Fitting a nanobody to a Cas6 surface

The site on this target poses a problem of mixed chemistry. Hydrophobic side chains from strands and loops lie among lysines, arginines and acidic residues, so a binder has to cover nonpolar surface while accommodating charges of both signs. The target is the CRISPR-associated Cas6 C-terminal domain-containing protein of Clostridioides difficile, and the binder is a nanobody of 115 residues. All structures and changes in binding described here are computed, and none is confirmed by measurement.

Target sequence: MSRIKVSLVKESDIDSEEVVFNTLSPICIKDDIGKFLDIDSDNYVGELNYITDMVLKNYRGYGLKKELKFENISLKKIVVKEPMREFKQITNREYQFVNSYRGKFILRGDSEDLNDIYRLGIGFKRGQGFGNIEAVSGR

Starting nanobody: QVQLQESGGGLVQAGGSLRLSCAASGSISSDYEITWYRQAPGKQREWVATMNDDGKKSYASSVEGRFTLSRDNAKNTVYLQMNSLKPEDTAVYYCNLEDGGRNYWGQGTQVTVSS

Here is the predicted structure of the unmutated complex.
């Protein structure tokens, strides 16, 4: 994973309501029935807002200050195959397939929210290495 | 190795136009991504526009409708046409080229918009 050389960019603080993020690991968004969504699904942005709101509530005690707007710049689909021993015993499958995406995207929203999202990562499975991001323009 | 040459900056009055060029030399694929950034004195670097490897163009809200990306594949050059320029557009403009996960930066070109 390459990172933009940043001798001219401060990456520790976000003070903008529009930030370009680059994925350091794939991002995935899951709906209420457990389906990992394709980015062109009608409910992708809604589910992104839902999980982000819950993550922020757990982190700081309150959710999004305003709804996130999402724009795809250069995201490419990656299907991640995960071994699942407990999942195998229940479903007779040894693996779970996770529709996910890597690349650049824009989030528009409250600068405080974007700053915390930058620190926490985005989407589902963050504890399993998904959803790590870096800010390309918003520091 | 890949080198980027930015050009087209200068002094222009508000309402005027400039065309910035980002010319790449060296061995690059046909599937590169170009991003323009800008940085005004005392401010953080700001994303301006991206042309991804499929040719999709994305613009910052502050420039949408005024700035236009285009590409000349024969010259490995991407252009940023800047119309209806405002004093707030005054900055050093940088291009970044991403090819196969590798990133290359230009030296920057100054754009100054006088009122």
């Amino acid at each position: 994973m390459s990172r933009i050389k940043v001798s001219l960019v401060k990456e520790s603080d976000i003070d903008s309501e529009e930030v370009v993020f680059n994925t350091l690991s794939p991002i995935c968004i899951k709906d209420d029935i457990g389906k990992f969504l394709d980015i062109d699904s009608d409910n992708y942005v809604g589910e992104l807002n839902y999980i982000t709101d819950m993550v922020l509530k757990n982190y700081r005690g309150y959710g999004l200050k305003k709804e996130l707007k999402f724009e795809n710049i250069s995201l490419k689909k990656i299907v991640v195959k995960e071994p699942m021993r407990e999942f195998k015993q229940i479903t007779n499958r040894e693996y779970q397939f996770v529709n996910s995406y890597r690349g650049k995207f824009i989030l528009r929203g409250d600068s405080e929210d974007l700053n915390d999202i930058y620190r926490l990562g985005i989407g589902f499975k963050r504890g399993q290495g998904f959803g790590n991001i870096e800010a390309v323009s918003g520091r | 190795q890949v080198q980027l040459q930015e050009s087209g900056g200068g002094l222009v009055q508000a309402g005027g136009s400039l065309r910035l060029s980002c010319a790449a030399s060296g061995s690059i694929s046909s599937d590169y991504e170009i991003t323009w950034y800008r940085q005004a004195p005392g401010k953080q670097r700001e994303w301006v526009a991206t042309m991804n490897d499929d040719g999709k163009k994305s613009y910052a809200s502050s420039v949408e409708g005024r700035f236009t990306l285009s590409r000349d594949n024969a010259k490995n050059t991407v252009y940023l046409q800047m119309n209806s320029l405002k004093p707030e557009d005054t900055a050093v403009y940088y291009c970044n080229l991403e090819d196969g996960g590798r990133n290359y930066w230009g030296q920057g070109t100054q754009v100054t918009v006088s009122s």

Numbering runs sequentially along each chain and follows no antibody scheme. In the starting model, the binder's framework residues W47 and Y37 rest on hydrophobic side chains of the target, W47 on V20, I73 and I106 and Y37 on V136. The binder's CDR2 lies along target residues 71 to 76, where its D53 and D54 pair with K76. Binder E33 in CDR1 and E98 in CDR3 both pair with target K104. Every swap is made in the nanobody, and each variant is compared with the parent sequence, meaning the best design up to that point.

Under the S58->R variant, interaction with the target is predicted to be strongly disfavoured. Binder S58, in CDR2, only grazes target E71, N72 and I73, and with arginine there the complex has no reliable pose. A salt bridge to E71 might look possible, but a long, charged side chain may be a poor match for the nonpolar I73 beside it. The parent sequence stays.

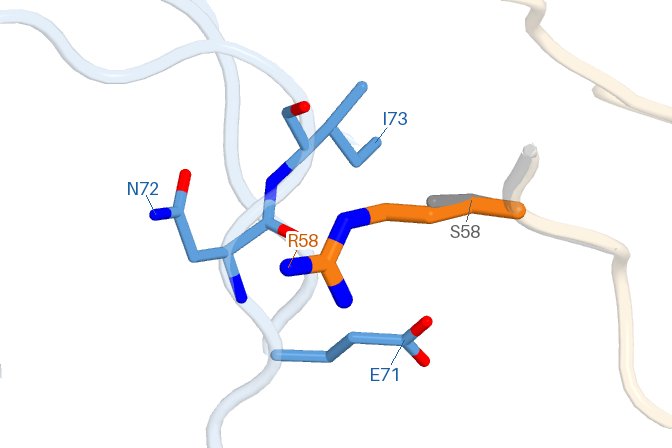
S58->R laid onto the parent's pose near target E71, N72 and I73, with the old side chain gray, the new one orange and target residues blue. Each close-up shows one of several predicted models, with close polar atoms joined by dashes; the text follows the consensus of the predictions, so the two can differ.

With K56->E + Y59->L in place, predicted binding is much weaker than for the parent sequence. Binder K56, in CDR2, donates a hydrogen bond to the backbone of target N72, which glutamate cannot do, while binder Y59 has only a glancing contact with target R108. No dependable pose emerges, so the two swaps cannot be weighed separately, and both are dropped.

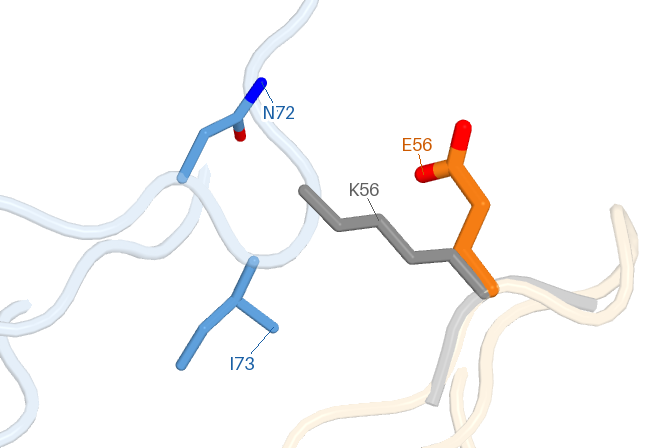
K56->E laid onto the parent's pose, with target N72 and I73.

Predicted affinity after E33->S + K56->Y stands far below that of the parent sequence. Binder E33 hydrogen bonds to target S74 and forms a salt bridge with K104. Serine gives up that charge and reach, while tyrosine replaces the flexible lysine at the N72 backbone with a rigid ring. Disturbing both places together may be too much, though the model is too uncertain to show it.

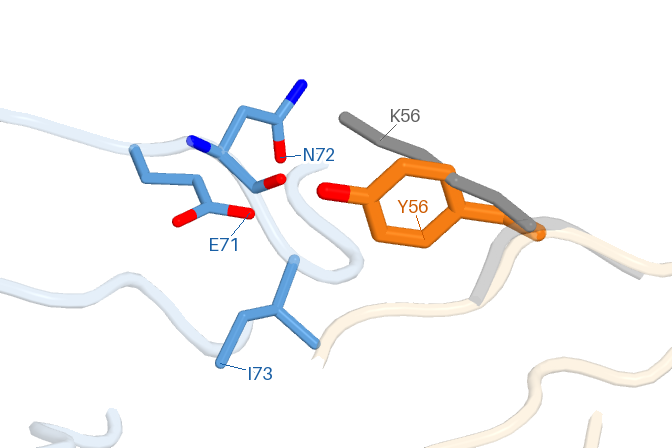
K56->Y laid onto the parent's pose beside target E71, N72 and I73.

Binding after E33->Y + K56->N is computed to be far worse than that of the parent sequence. The same two binder positions now receive a bulky aromatic and a short amide. Tyrosine cannot form a salt bridge with target K104, and asparagine may not reach the backbone of target N72. Again the binder fails to settle convincingly, and the starting sequence remains the parent.

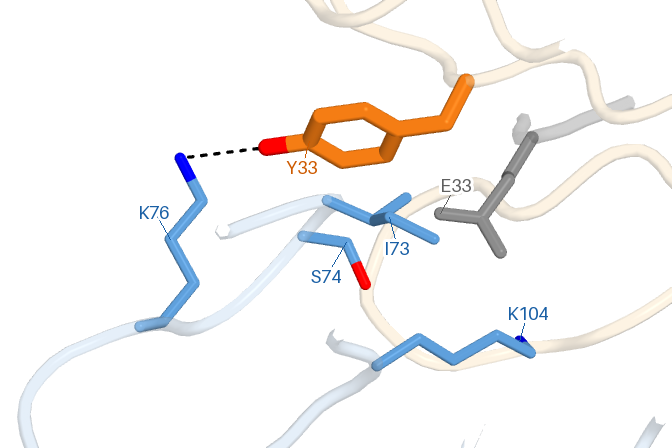
E33->Y with target I73, S74, K76 and K104.

The G101->L form of the binder is expected to grip the target about as tightly as the parent sequence. Neither glycine nor leucine at this CDR3 position keeps a steady contact with the target. Extra hydrophobic surface presumably earns nothing when it has no partner, and the swap is not kept.

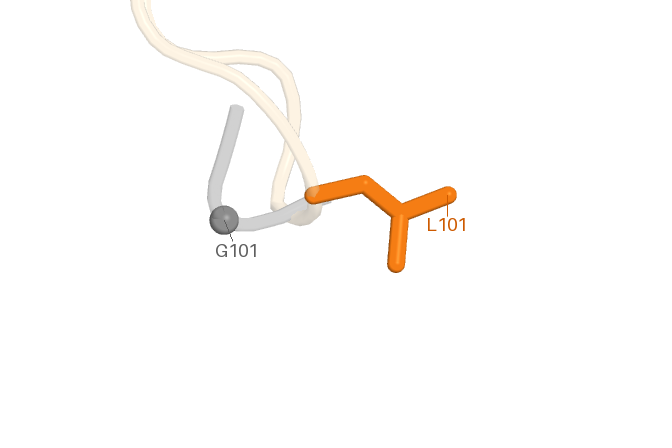
G101->L, with the old binder laid onto the new pose and no target residue close enough to draw.

The modelled interface for T50->H + N52->D is likely far worse than that of the parent sequence. In CDR2, binder T50 sits against target I73, and binder N52 hydrogen bonds to the I73 backbone while touching S74. Histidine may crowd the isoleucine, and aspartate lacks the amide group that lets asparagine donate a hydrogen bond. Either could explain the absence of a trustworthy pose.

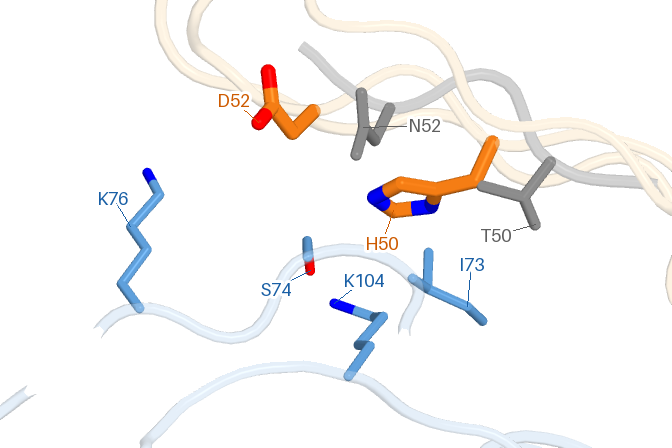
T50->H + N52->D with target I73, S74, K76 and K104.

Under the N52->F + D53->N variant, interaction with the target is expected to be heavily disfavoured. The phenylalanine side chain cannot reproduce the hydrogen bond from binder N52 to the backbone of target I73, and asparagine removes the charge that pairs binder D53 with target K76. The placement of the binder becomes uncertain, and the parent sequence is unchanged.

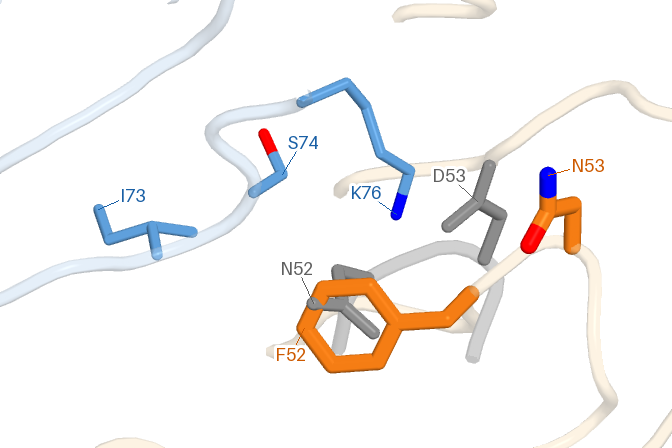
N52->F + D53->N with target I73, S74 and K76.

With E33->D + E98->T in place, modelled binding is weaker than for the parent sequence. The shorter acid at binder position 33 leaves target S74 and K104 and pairs with K76, while threonine at 98 makes no lasting contact. The pose shifts, and binder D54 and S61 lose their links to target K76 and R108, respectively. Target K104 has lost both acidic partners, a plausible reason for the decline. The pair is discarded.

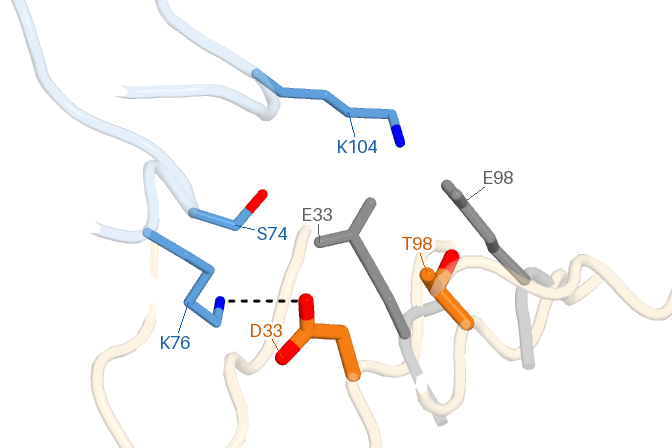
E33->D + E98->T with target S74, K76 and K104.

Computed affinity after T50->K + G101->D stands far below that of the parent sequence. A long cation replaces the threonine lying against target I73, and an acid enters a CDR3 position that had no steady contact. No credible pose results. Suspicion falls on the lysine, since position 101 tolerated leucine, but aspartate there has not been tested alone.

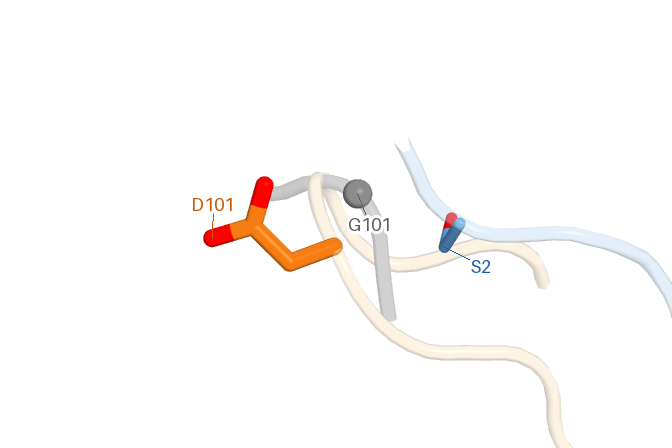
G101->D laid onto the parent's pose, with target S2.

Binding after D54->S + S58->V is predicted to be better than that of the parent sequence. Serine at binder position 54 gives up the salt bridge with target K76 and finds no other partner. Valine at 58 packs against target E71 and I73, which the old serine merely brushed, while binder W47 loses its contact with I73. The added nonpolar contact is the likelier source of the gain, though the swaps are not separated. This variant becomes the parent sequence.

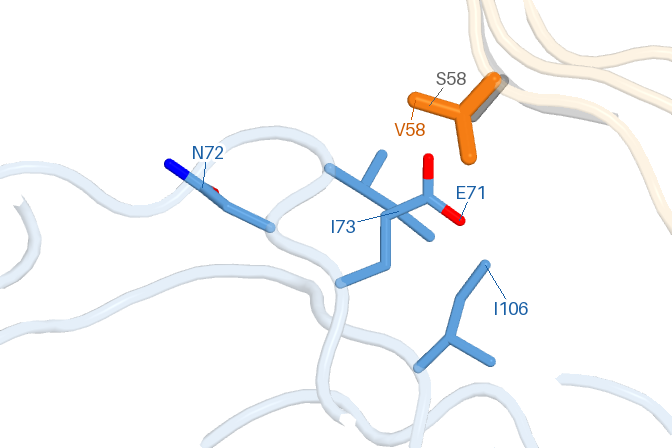
S58->V with target E71, N72, I73 and I106.

The E33->L + D53->E form of the binder is predicted to grip the target less tightly than the new parent sequence. Leucine lies against target I73 and S74 but gives up the hydrogen bond to S74 and the salt bridge with K104. The longer acid at binder position 53 still pairs with target K76, and binder N52 loses contact with S74. The new packing apparently does not repay these losses, and neither swap is kept.

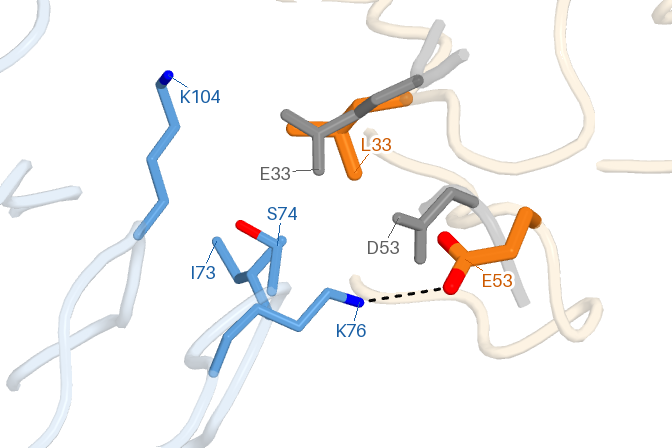
E33->L + D53->E with target I73, S74, K76 and K104.

The predicted interface for D53->S + K56->L is likely much worse than that of the parent sequence. Serine removes the remaining CDR2 salt bridge with target K76, and leucine cannot hydrogen bond to the backbone of target N72. The complex has no well-defined pose, perhaps because the loop loses polar attachments on both sides of its turn.

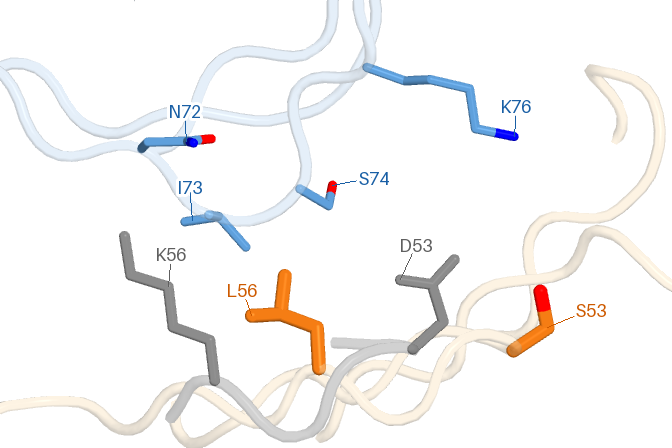
D53->S + K56->L with target N72, I73, S74 and K76.

Under the E33->V + E98->D variant, interaction with the target is predicted to be favoured. Valine trades the polar contacts of binder E33 for packing against target I73 and K104. Aspartate at 98 keeps the salt bridge with K104 and also lies against it. As the pose shifts, binder W47 reaches target E18 and binder K56 pairs with target E71, while the binder's Q44, N52 and D53 lose contacts with target R139, S74 and K76, respectively.

One acid thus seems enough for target K104, whose long hydrocarbon stem offers a surface to a compact nonpolar neighbour. Leucine at binder position 33 made no such contact, but it came with a different companion swap, so valine cannot take sole credit. Both swaps enter the parent sequence.

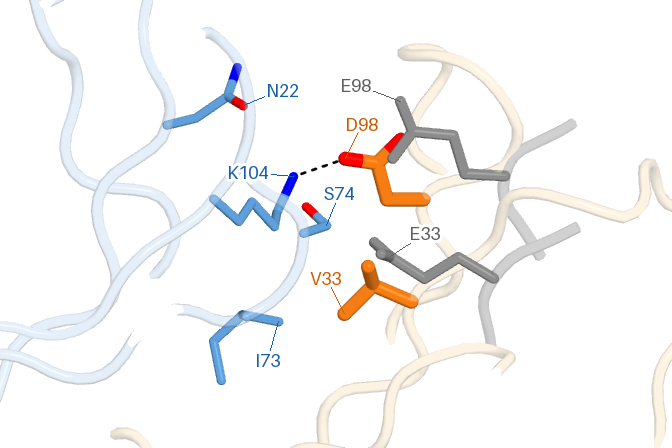
E33->V + E98->D with target N22, I73, S74 and K104.

With T50->P + N103->D in place, computed binding is much weaker than for the parent sequence. Proline still touches target I73, but binder V58 no longer does. Binder N103 in CDR3, previously just within reach of target K104, becomes an acid close to target E134. Repulsion between these like charges and distortion of the binder's strand by proline are both plausible costs. The pair is dropped.

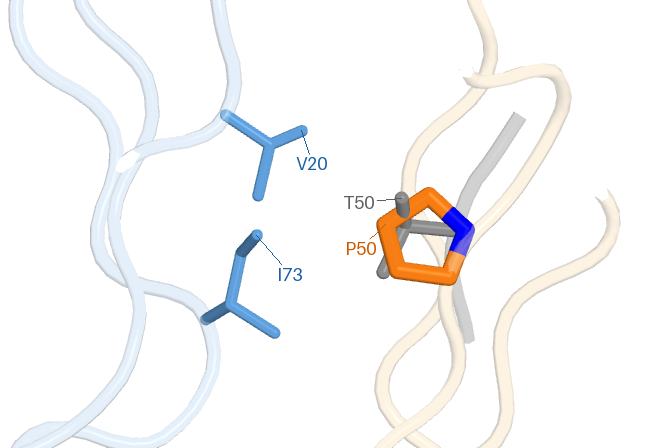
T50->P with target V20 and I73.

Modelled affinity after N52->D + V58->Y stands far below that of the parent sequence. Aspartate stays against target I73 but loses the hydrogen bond to its backbone. Tyrosine keeps valine's contacts with target I73 and I106 and adds a hydrogen bond to the N72 backbone. Binder N103 gains a hydrogen bond to target K104, but binder V33 leaves that lysine, and binder K56 loses its bonds to target E71 and N72. Since the ring finds room, the aspartate is the more suspect swap, though this is unproven.

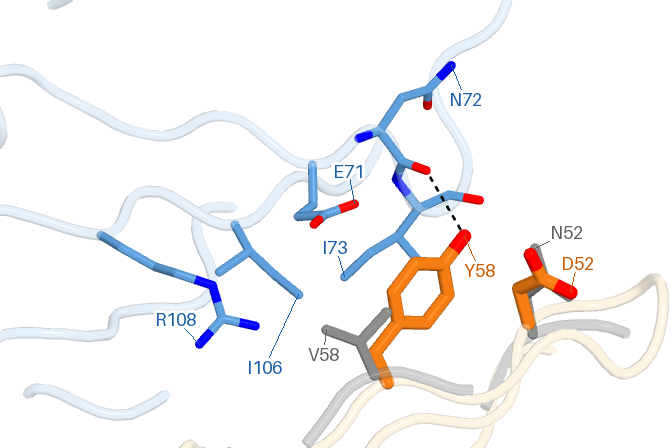
N52->D + V58->Y with target E71, N72, I73, I106 and R108.

Binding after V58->W is computed to be better than that of the parent sequence. Valine covers target I73 and I106, whereas the broad indole ring spreads over E71 and N72 as well. Binder K56 loses its salt bridge with E71 and its hydrogen bond to N72, so those bonds are dispensable in this setting. The gain belongs to this single swap and probably comes from wider packing. W58 joins the parent sequence.

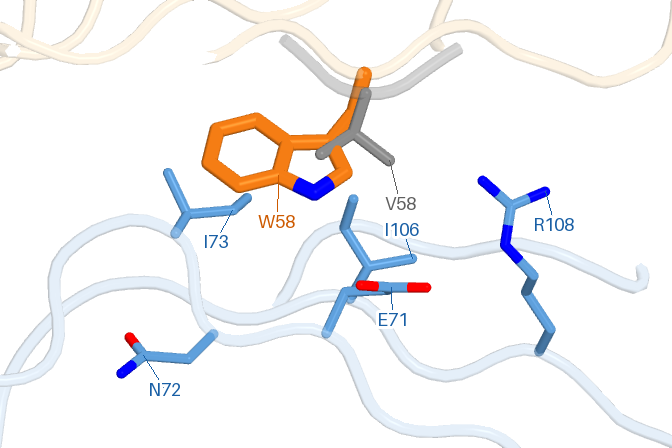
V58->W with target E71, N72, I73, I106 and R108.

The I34->T + S54->D form of the binder is predicted to grip the target roughly as tightly as the parent sequence. Neither position, in CDR1 and CDR2 respectively, holds a steady contact before or after, and the restored D54 does not recover its original salt bridge. Binder D53 takes over from binder D31 as the partner of target K76, and binder N52 gains packing against target I73. These exchanges appear to balance, and the parent sequence stays.

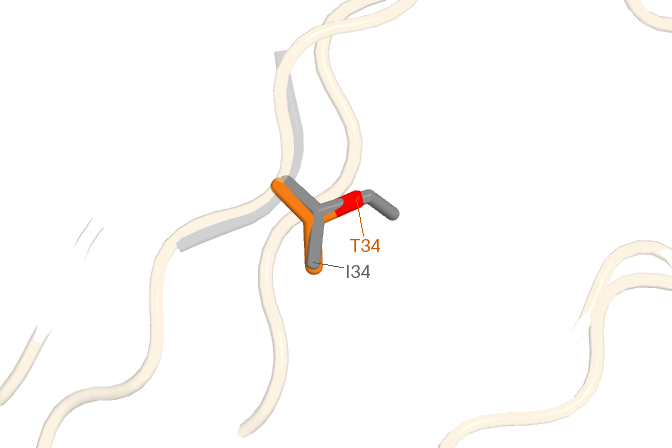
I34->T, with no target residue close enough to draw.

The modelled interface for W58->A is likely worse than that of the parent sequence. Alanine only skims target E71, I73 and I106, leaving most of the indole's contact unreplaced. Binder K56 regains its hydrogen bond to target N72, and binder R45 and W105 gain contacts with target G138 and S137, respectively, but these do not compensate. This supports the inference that broad coverage matters at position 58, and tryptophan is retained.

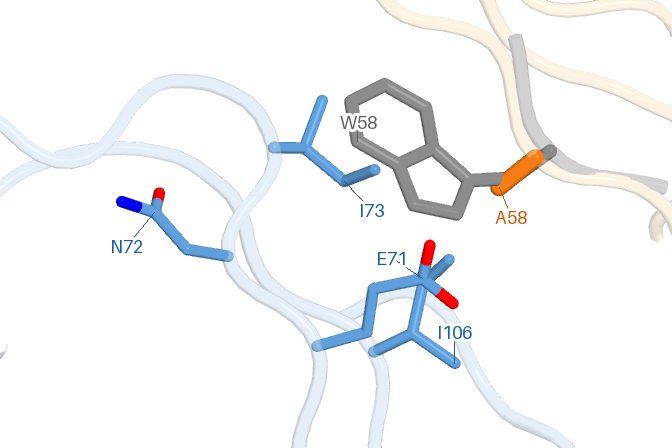
W58->A with target E71, N72, I73 and I106.

The best design overall carries E33->V + D54->S + S58->W + E98->D. It is predicted to bind far better than the starting nanobody, and its interface is modelled with confidence.

Final nanobody: QVQLQESGGGLVQAGGSLRLSCAASGSISSDYVITWYRQAPGKQREWVATMNDSGKKWYASSVEGRFTLSRDNAKNTVYLQMNSLKPEDTAVYYCNLDDGGRNYWGQGTQVTVSS

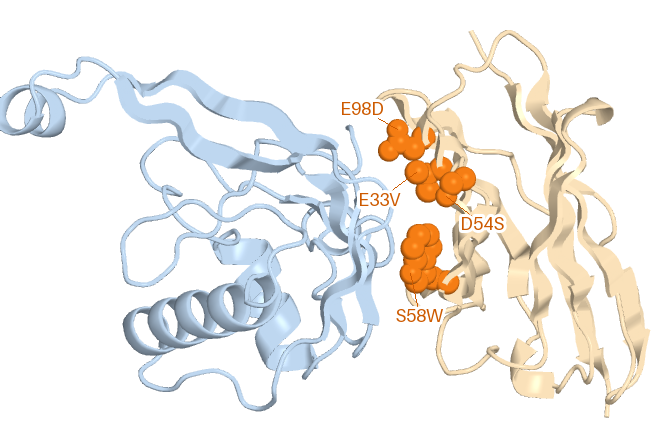
The whole final complex, with the target pale blue, the binder pale orange and the side chains that differ from the start as orange spheres.

The predictions favor a binder that covers the target's hydrophobic patch around I73 and I106. The clearest preference is for a broad aromatic side chain at binder position 58, where tryptophan outdoes both valine and alanine. Binder V33 and T50 add compact contacts with I73, and N52 supplies a neutral amide for its backbone. Target K104 is well served by the short acid D98, with V33 alongside and a hydrogen bond from N103. Target K76 keeps an acidic partner in binder D31, though the identity of that partner appears flexible.

The framework carries the rest of the modelled interface, although its contacts were not tested by swaps. Binder W47 lies on target E18, V20 and I106, and binder Y37 and W105 lie on target V136. Hydrogen bonds join binder S61 to target E18, binder Q44 to the backbone of target D13, and the backbone of binder Y59 to target R108.

The predictions argue against arginine at binder position 58, against leaving target K104 without an acid, and against placing an acid near target E134. Every variant that replaces binder T50, N52 or K56 also fares far worse, though always with a second swap present. Those last two cautions about acids likewise rest on paired swaps, so all but the arginine result remain inferences. Swaps at binder positions without steady target contact, such as G101->L and I34->T, offer no predicted gain.